# Mutating a minibinder against an Actinoplanes PH domain-containing protein

Target, a PH domain-containing protein from Actinoplanes: MIRSPERPYRAGLALVAGVAFLTHAAAADGLFDTVLNGLTGVAGVVLAWRVYATGVVLTPVAVRDIRVLRRPSWPTSEIADVTYGRPGGLWGGQCLMLTLRDGAVVPLLGSRVYAHFPIAAHPRWLAATAATLRDVIR

Starting minibinder: SPDLKEDEALQAIFIQGFKMMPKLIEIFEEIKELKRQLKAAEDAGASEEEIAEIKAKLEEAKKKKREIRLSFFLSMVKNIAYAKSD

Structure prediction before any mutation:
């Protein structure tokens, strides 16, 4: 299982926020404020759990990208190459990239790392991980 | 792009939460001060009219706090629905 080393920080922030809302729900006056804070707090805890669980799973028949909300999967027979690069969007960072046999390029967001996170060799880690995954698929 | 819908949604939730936090801090401090003023007025034996005025301000502040939290919660639900849509 390939996991972003940054996921504990993001999960920790979501957990702190969720617990804060749950604490306010316990102290709220009235049903509406208790329910609103409680639902938001539960959502924060669930989000923390989902962020912590992110990663990339290789099975004999497929590569599965475990994202926060979605878990897309690609059969190994559809995968032409594994590289790394920038997935786009406003967040930045780098992740593993699949090139499909039809020419489409899809990101494995469960492997995303950010340049400002202090992992001294994260481009080397992505390159080595891409080579390993490519060898297993081929 | 369909592959980045989740990333966009999570970013929107983060940005909206970040914008909400100063507003919540301000309203929490206002509510805290109004509660202190209410207790001080009650302990000092202030008029019924003065106490009622402070209570009205407190209820208005609580309503604003609720509106801020509800707005964020609904926005969060909308972004999650967007992320899961095809």

All structures and changes in binding described here were predicted, not measured.

## 1. R69Q/K84L

The predicted outcome of R69Q/K84L was a gain in binding, and both mutations were kept. In the binder's second helix, Gln69 preserved the arginine's hydrogen bond to target Asn37 and its packing on Leu36. Leu84 traded the lysine's hydrogen bond to the backbone of target Leu69 for packing against that residue, plausibly a good use of a nonpolar side chain, and made a backbone hydrogen bond with Arg70.

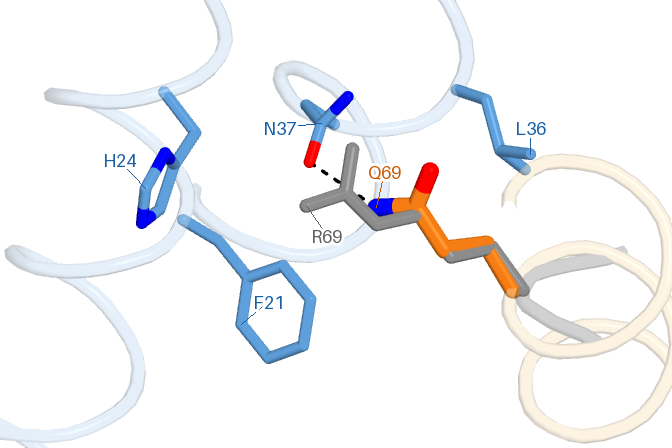
R69Q near target Phe21, His24, Leu36 and Asn37, with the old side chain gray, the new one orange and target residues blue. Only one of the repeated predictions is pictured each time, with dashes for its possible hydrogen bonds; the text follows the consensus of the predictions, so the two can differ.

## 2. M21F/F28Y/K65E

Honestly, M21F/F28Y/K65E looked like an improvement in the model, and all three were carried forward. In the first helix, Met21 had only grazed target Phe21, whereas the new ring packed against it and Ala17. Tyr28 stayed on target His24, and Glu65 gave up the lysine's salt bridge to Asp33. Better hydrophobic packing may have outweighed that loss.

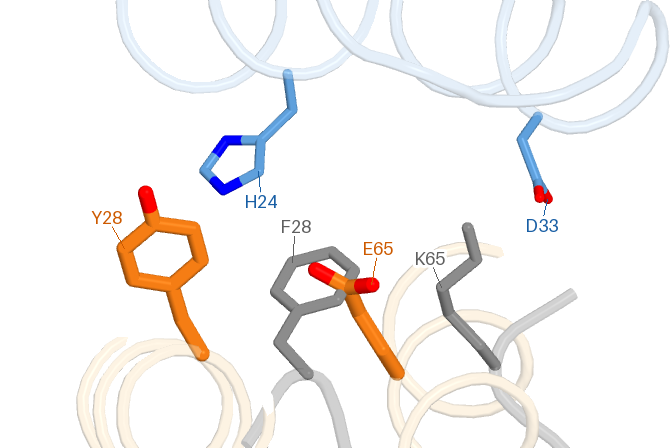
F28Y and K65E with target His24 and Asp33.

## 3. L4E/F21L/Y28N

Against the target, L4E/F21L/Y28N was predicted to perform worse than the best design so far. Glu4 left the target's Pro87–Gly88 loop, Leu21 lost the ring's contacts, and Asn28 scarcely reached His24. With packing reduced at every mutated site, the blame could not be assigned.

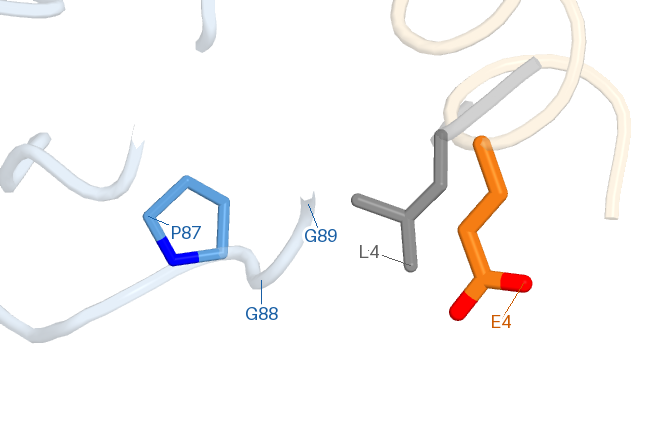
L4E beside target Pro87, Gly88 and Gly89.

## 4. D3E/L10K/F72L

With D3E/L10K/F72L, modelled binding dropped sharply, and no reliable complex emerged. Asp3 had paired with target Arg67, Leu10 had rested on Val68, and Phe72 on Thr40. Putting a lysine's charge into a nonpolar contact was a plausible cause, though not an isolated one.

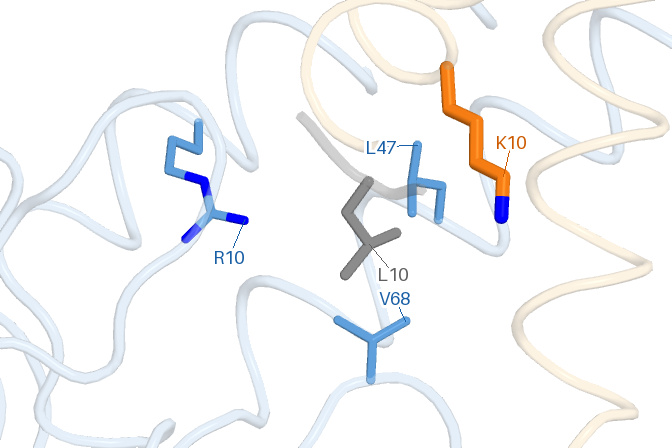
L10K, laid onto the earlier design's pose, with target Arg10, Leu47 and Val68.

## 5. E6F/M76L

The computed outcome of E6F/M76L was a large loss of binding, again without a trustworthy pose. Glu6 had hydrogen-bonded to the backbone of target Val68 and Leu69, which a phenyl ring cannot do. Replacing Met76 may also have disturbed packing on target Thr40 and Ala43.

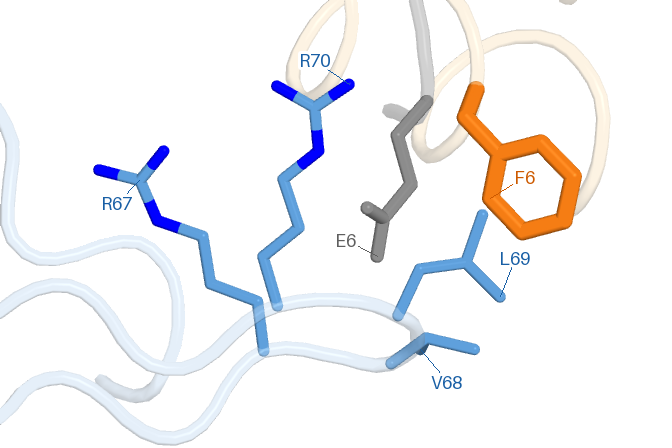
E6F beside target Arg67, Val68, Leu69 and Arg70.

## 6. E6L/L10F

E6L/L10F looked like a long step backward in the prediction, which could not place the binder with confidence. Leucine likewise could not supply the hydrogen bonds of Glu6, and a ring at position 10 may have crowded target Val68.

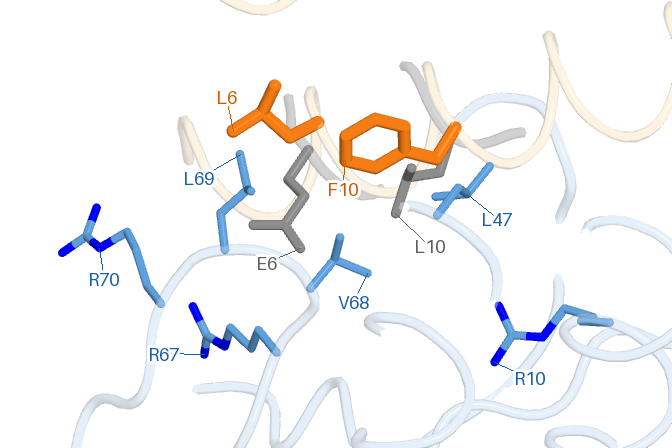
E6L and L10F with target Arg10, Leu47 and the Arg67–Arg70 loop.

## 7. E60K/E65R

Against the target, E60K/E65R was predicted to outperform the best design so far, and replaced it. Neither new side chain in the second helix held a steady target contact, and Glu65 had only brushed His24, so the contacts did not explain the gain. Added positive charge may have suited the target's acidic Asp29 and Asp33.

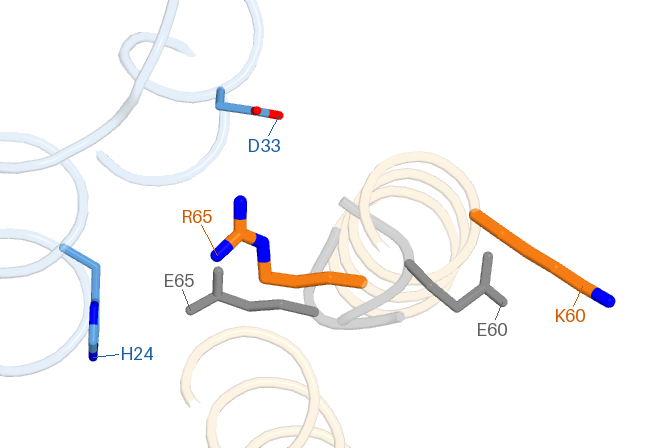
E65R and E60K with target His24 and Asp33.

## 8. D7N/Y28F

With D7N/Y28F, binding fell steeply in the model. Asn7 hydrogen-bonded to target Arg112 and the Gly88 backbone, but the aspartate's salt bridge to Arg112 was gone. Phe28 packed on target His24 just as the tyrosine had, making the lost charge the likelier cause.

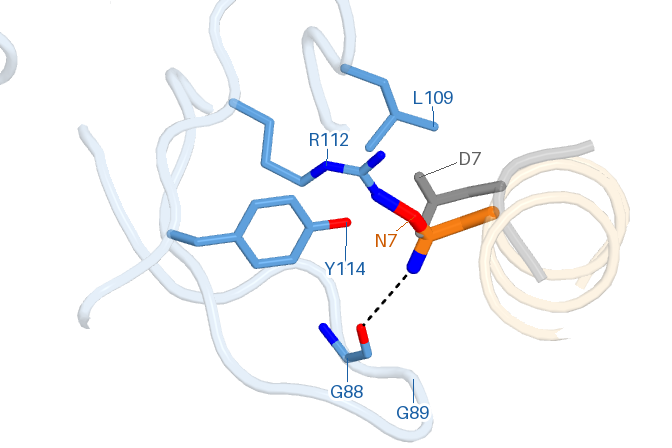
D7N with target Gly88, Gly89, Leu109, Arg112 and Tyr114.

## 9. D3Q/R65Y/L70E

The predicted outcome of D3Q/R65Y/L70E was a heavy loss of binding. Gln3 retained a backbone hydrogen bond with target Arg67 but left Pro107, while Tyr65 gained hydrogen bonds to His24 and Asn37. Glu70 hardly reached target Leu36, where the leucine had packed; a carboxylate probably suited that greasy surface poorly.

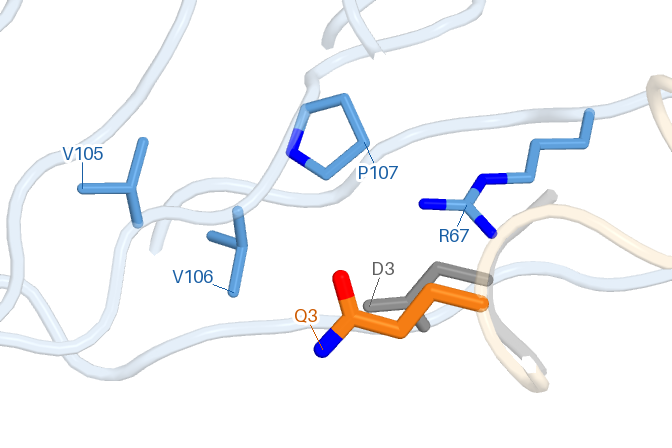
D3Q with target Arg67, Val105, Val106 and Pro107.

## 10. S1D/F21L/K32R

Frankly, S1D/F21L/K32R looked like a step backward in the model. Binder positions 1 and 32 had no steady contact before or after. Leu21 lost the ring's packing on target Ala17, and binder Leu24 came off target Phe21, pointing to the smaller side chain at 21 as the likely cost.

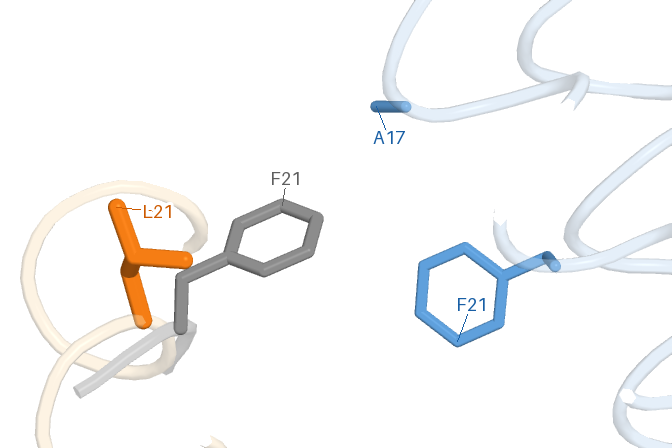
F21L with target Ala17 and Phe21.

## 11. I15E/Q69D/L84Q

Against the target, I15E/Q69D/L84Q was predicted to perform on par with the best design so far, and was not kept. Glu15 still packed on target Trp91 and added a hydrogen bond to it, and Asp69 preserved the contacts with Leu36 and Asn37. Gln84 loosened from target Leu69, so gains and losses may have cancelled.

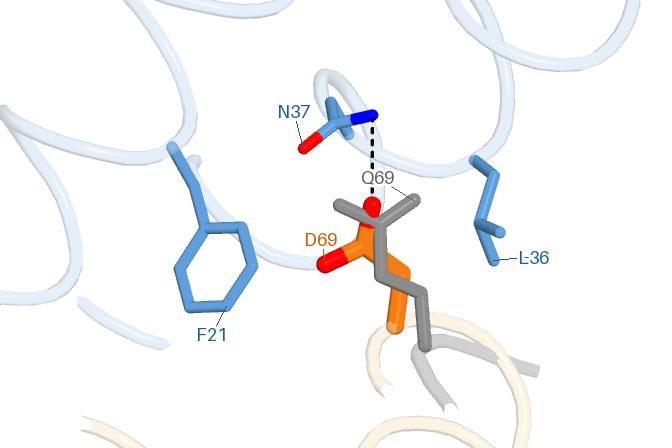
Q69D with target Phe21, Leu36 and Asn37.

## 12. Q16E/I25H/Y28V

With Q16E/I25H/Y28V, modelled binding rose, and these first-helix mutations were retained. Positions 16 and 25 had no steady contact in either form, and Val28 only skimmed target His24, where the tyrosine had packed. Elsewhere, binder Gln69 and Phe72 settled on target Phe21 and Met76 regained Thr40, while other packing was lost. Any benefit was probably indirect.

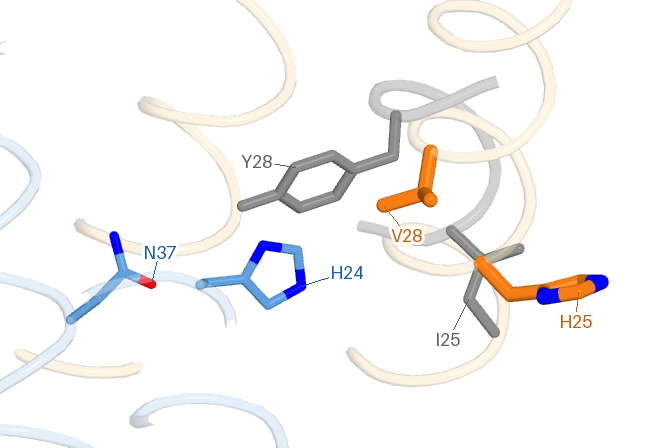
Y28V and I25H with target His24 and Asn37.

## 13. I13L/R66I/F73Y

The computed outcome of I13L/R66I/F73Y was a large loss of binding. Ile66 still packed on target Phe32 but could not replace the arginine's salt bridge to Asp33. Tyr73 kept target Leu36 and Leu39 but lost Thr40, perhaps because its hydroxyl fitted poorly. Leu13 shed only a marginal contact with target Leu47.

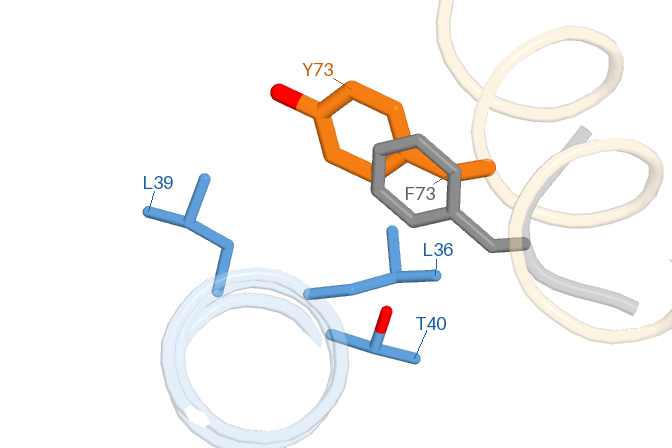
F73Y with target Leu36, Leu39 and Thr40.

## 14. E6V/Q11F

E6V/Q11F looked like a major setback in the prediction. Phe11 exchanged the glutamine's hydrogen bond to target Tyr114 for broad packing on Trp91, Tyr114, His116 and Phe117. Val6 still touched target Val68 and Leu69 but made no hydrogen bonds to that loop, a loss the added aromatic packing apparently could not offset.

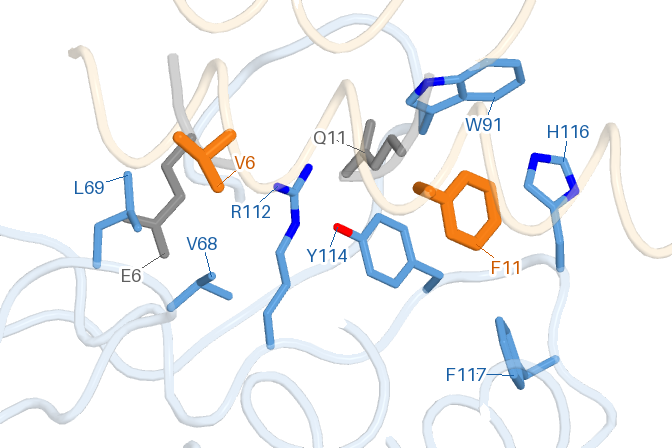
E6V and Q11F with target Val68, Leu69, Trp91, Arg112, Tyr114, His116 and Phe117.

## 15. L4H/Q69L

Against the target, L4H/Q69L was predicted to perform far worse than the best design so far. His4 lost the leucine's snug contact with target Pro87 and Gly88. Binder Leu69 packed on target Phe21 and Leu36 but could not hydrogen-bond to Asn37. Either loss could have mattered.

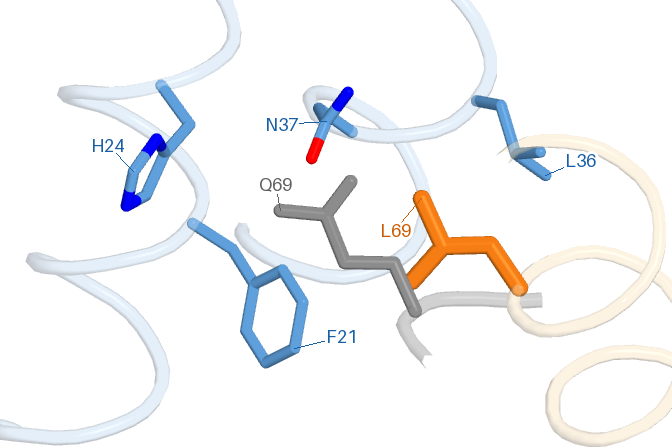
Q69L with target Phe21, His24, Leu36 and Asn37.

## 16. E6V/L70K

With E6V/L70K, computed binding dropped sharply. Val6 again forfeited the hydrogen bonds to the target backbone, keeping only packing on Leu69. Lys70, like the earlier glutamate, made little contact with target Leu36, suggesting that this site disfavored either charge.

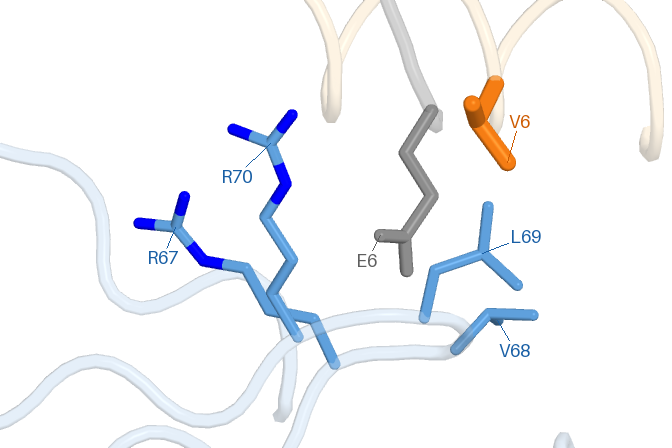
E6V beside target Arg67, Val68, Leu69 and Arg70.

## 17. V28Q/Q69N/S85D

The predicted outcome of V28Q/Q69N/S85D was a loss of binding. Gln28 packed more fully on target His24, Asn69 kept the Asn37 hydrogen bond while shifting from target Phe21 to Leu36, and Asp85, like the serine, only grazed Arg70. These contacts offered no clear explanation.

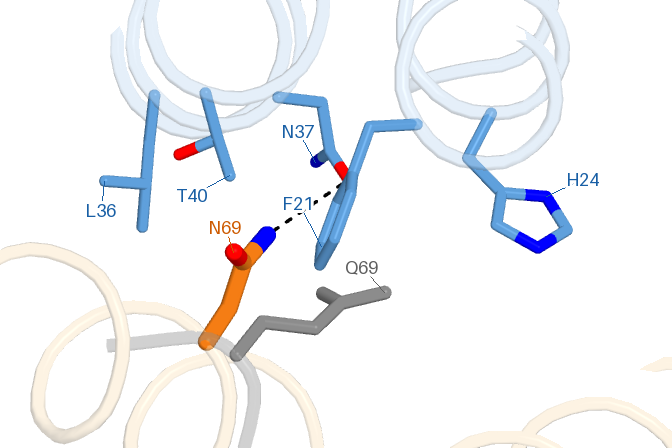
Q69N with target Phe21, His24, Leu36, Asn37 and Thr40.

## 18. E6T/D7A/F14L

Honestly, E6T/D7A/F14L looked like a big step backward in the model, which found no convincing pose. The mutations removed the glutamate that held the target's Val68–Arg70 backbone, the aspartate paired with Arg112, and the ring lying on Arg10 and Leu13. Threonine was probably too short to stand in for Glu6.

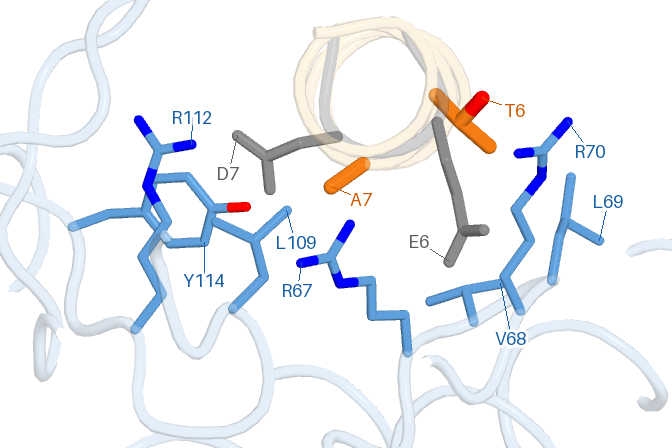
E6T and D7A with the target's Arg67–Arg70 loop, Leu109, Arg112 and Tyr114.

## The final design and what the target wants

The best design overall was mutant 12, predicted to bind far better than the start, with a confidently modelled interface. It carried Q16E/M21F/I25H/F28V/E60K/K65R/R69Q/K84L.

Final sequence: SPDLKEDEALQAIFIEGFKMFPKLHEIVEEIKELKRQLKAAEDAGASEEEIAEIKAKLEKAKKKRREIQLSFFLSMVKNIAYALSD

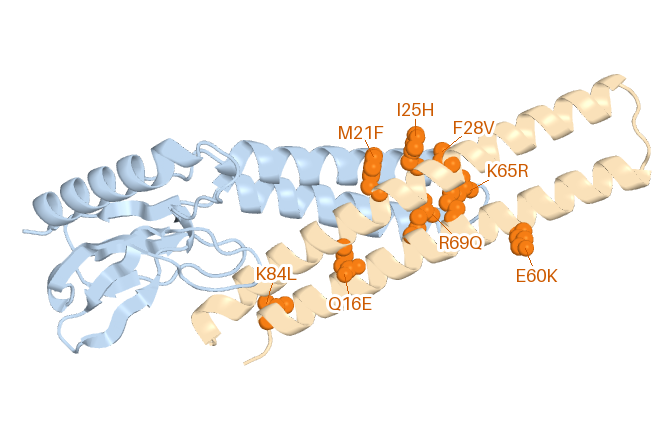
The final complex, with the target pale blue, the binder pale orange and side chains that differ from the start as orange spheres.

Mutations always came in groups, so each preference is an inference. On the binder's first helix, the predictions favored acidic anchors: Glu6 for the backbone of the target's Val68–Arg70 loop, and Asp7 for Arg112. Every mutant that replaced either fared far worse. Around them, the favored residues were nonpolar, with Leu4 on target Pro87 and Gly88, Leu10 on Leu47, and Phe14 on Arg10 and Leu13. Phenylalanine was also preferred to leucine at binder position 21, although it held no steady contact in the final model.

On the second helix, the predictions favored hydrophobic Leu70, Phe72, Phe73 and Met76 against target Phe21 and the helical face from Leu36 to Ala43, with Leu84 on target Leu69. Beside that patch, they favored Arg66 pairing with target Asp33, and a polar residue at 69, preferably glutamine, to hydrogen-bond with Asn37. They argued against putting a charge at binder position 10 or 70, and against trading the salt bridges or backbone hydrogen bonds for extra packing.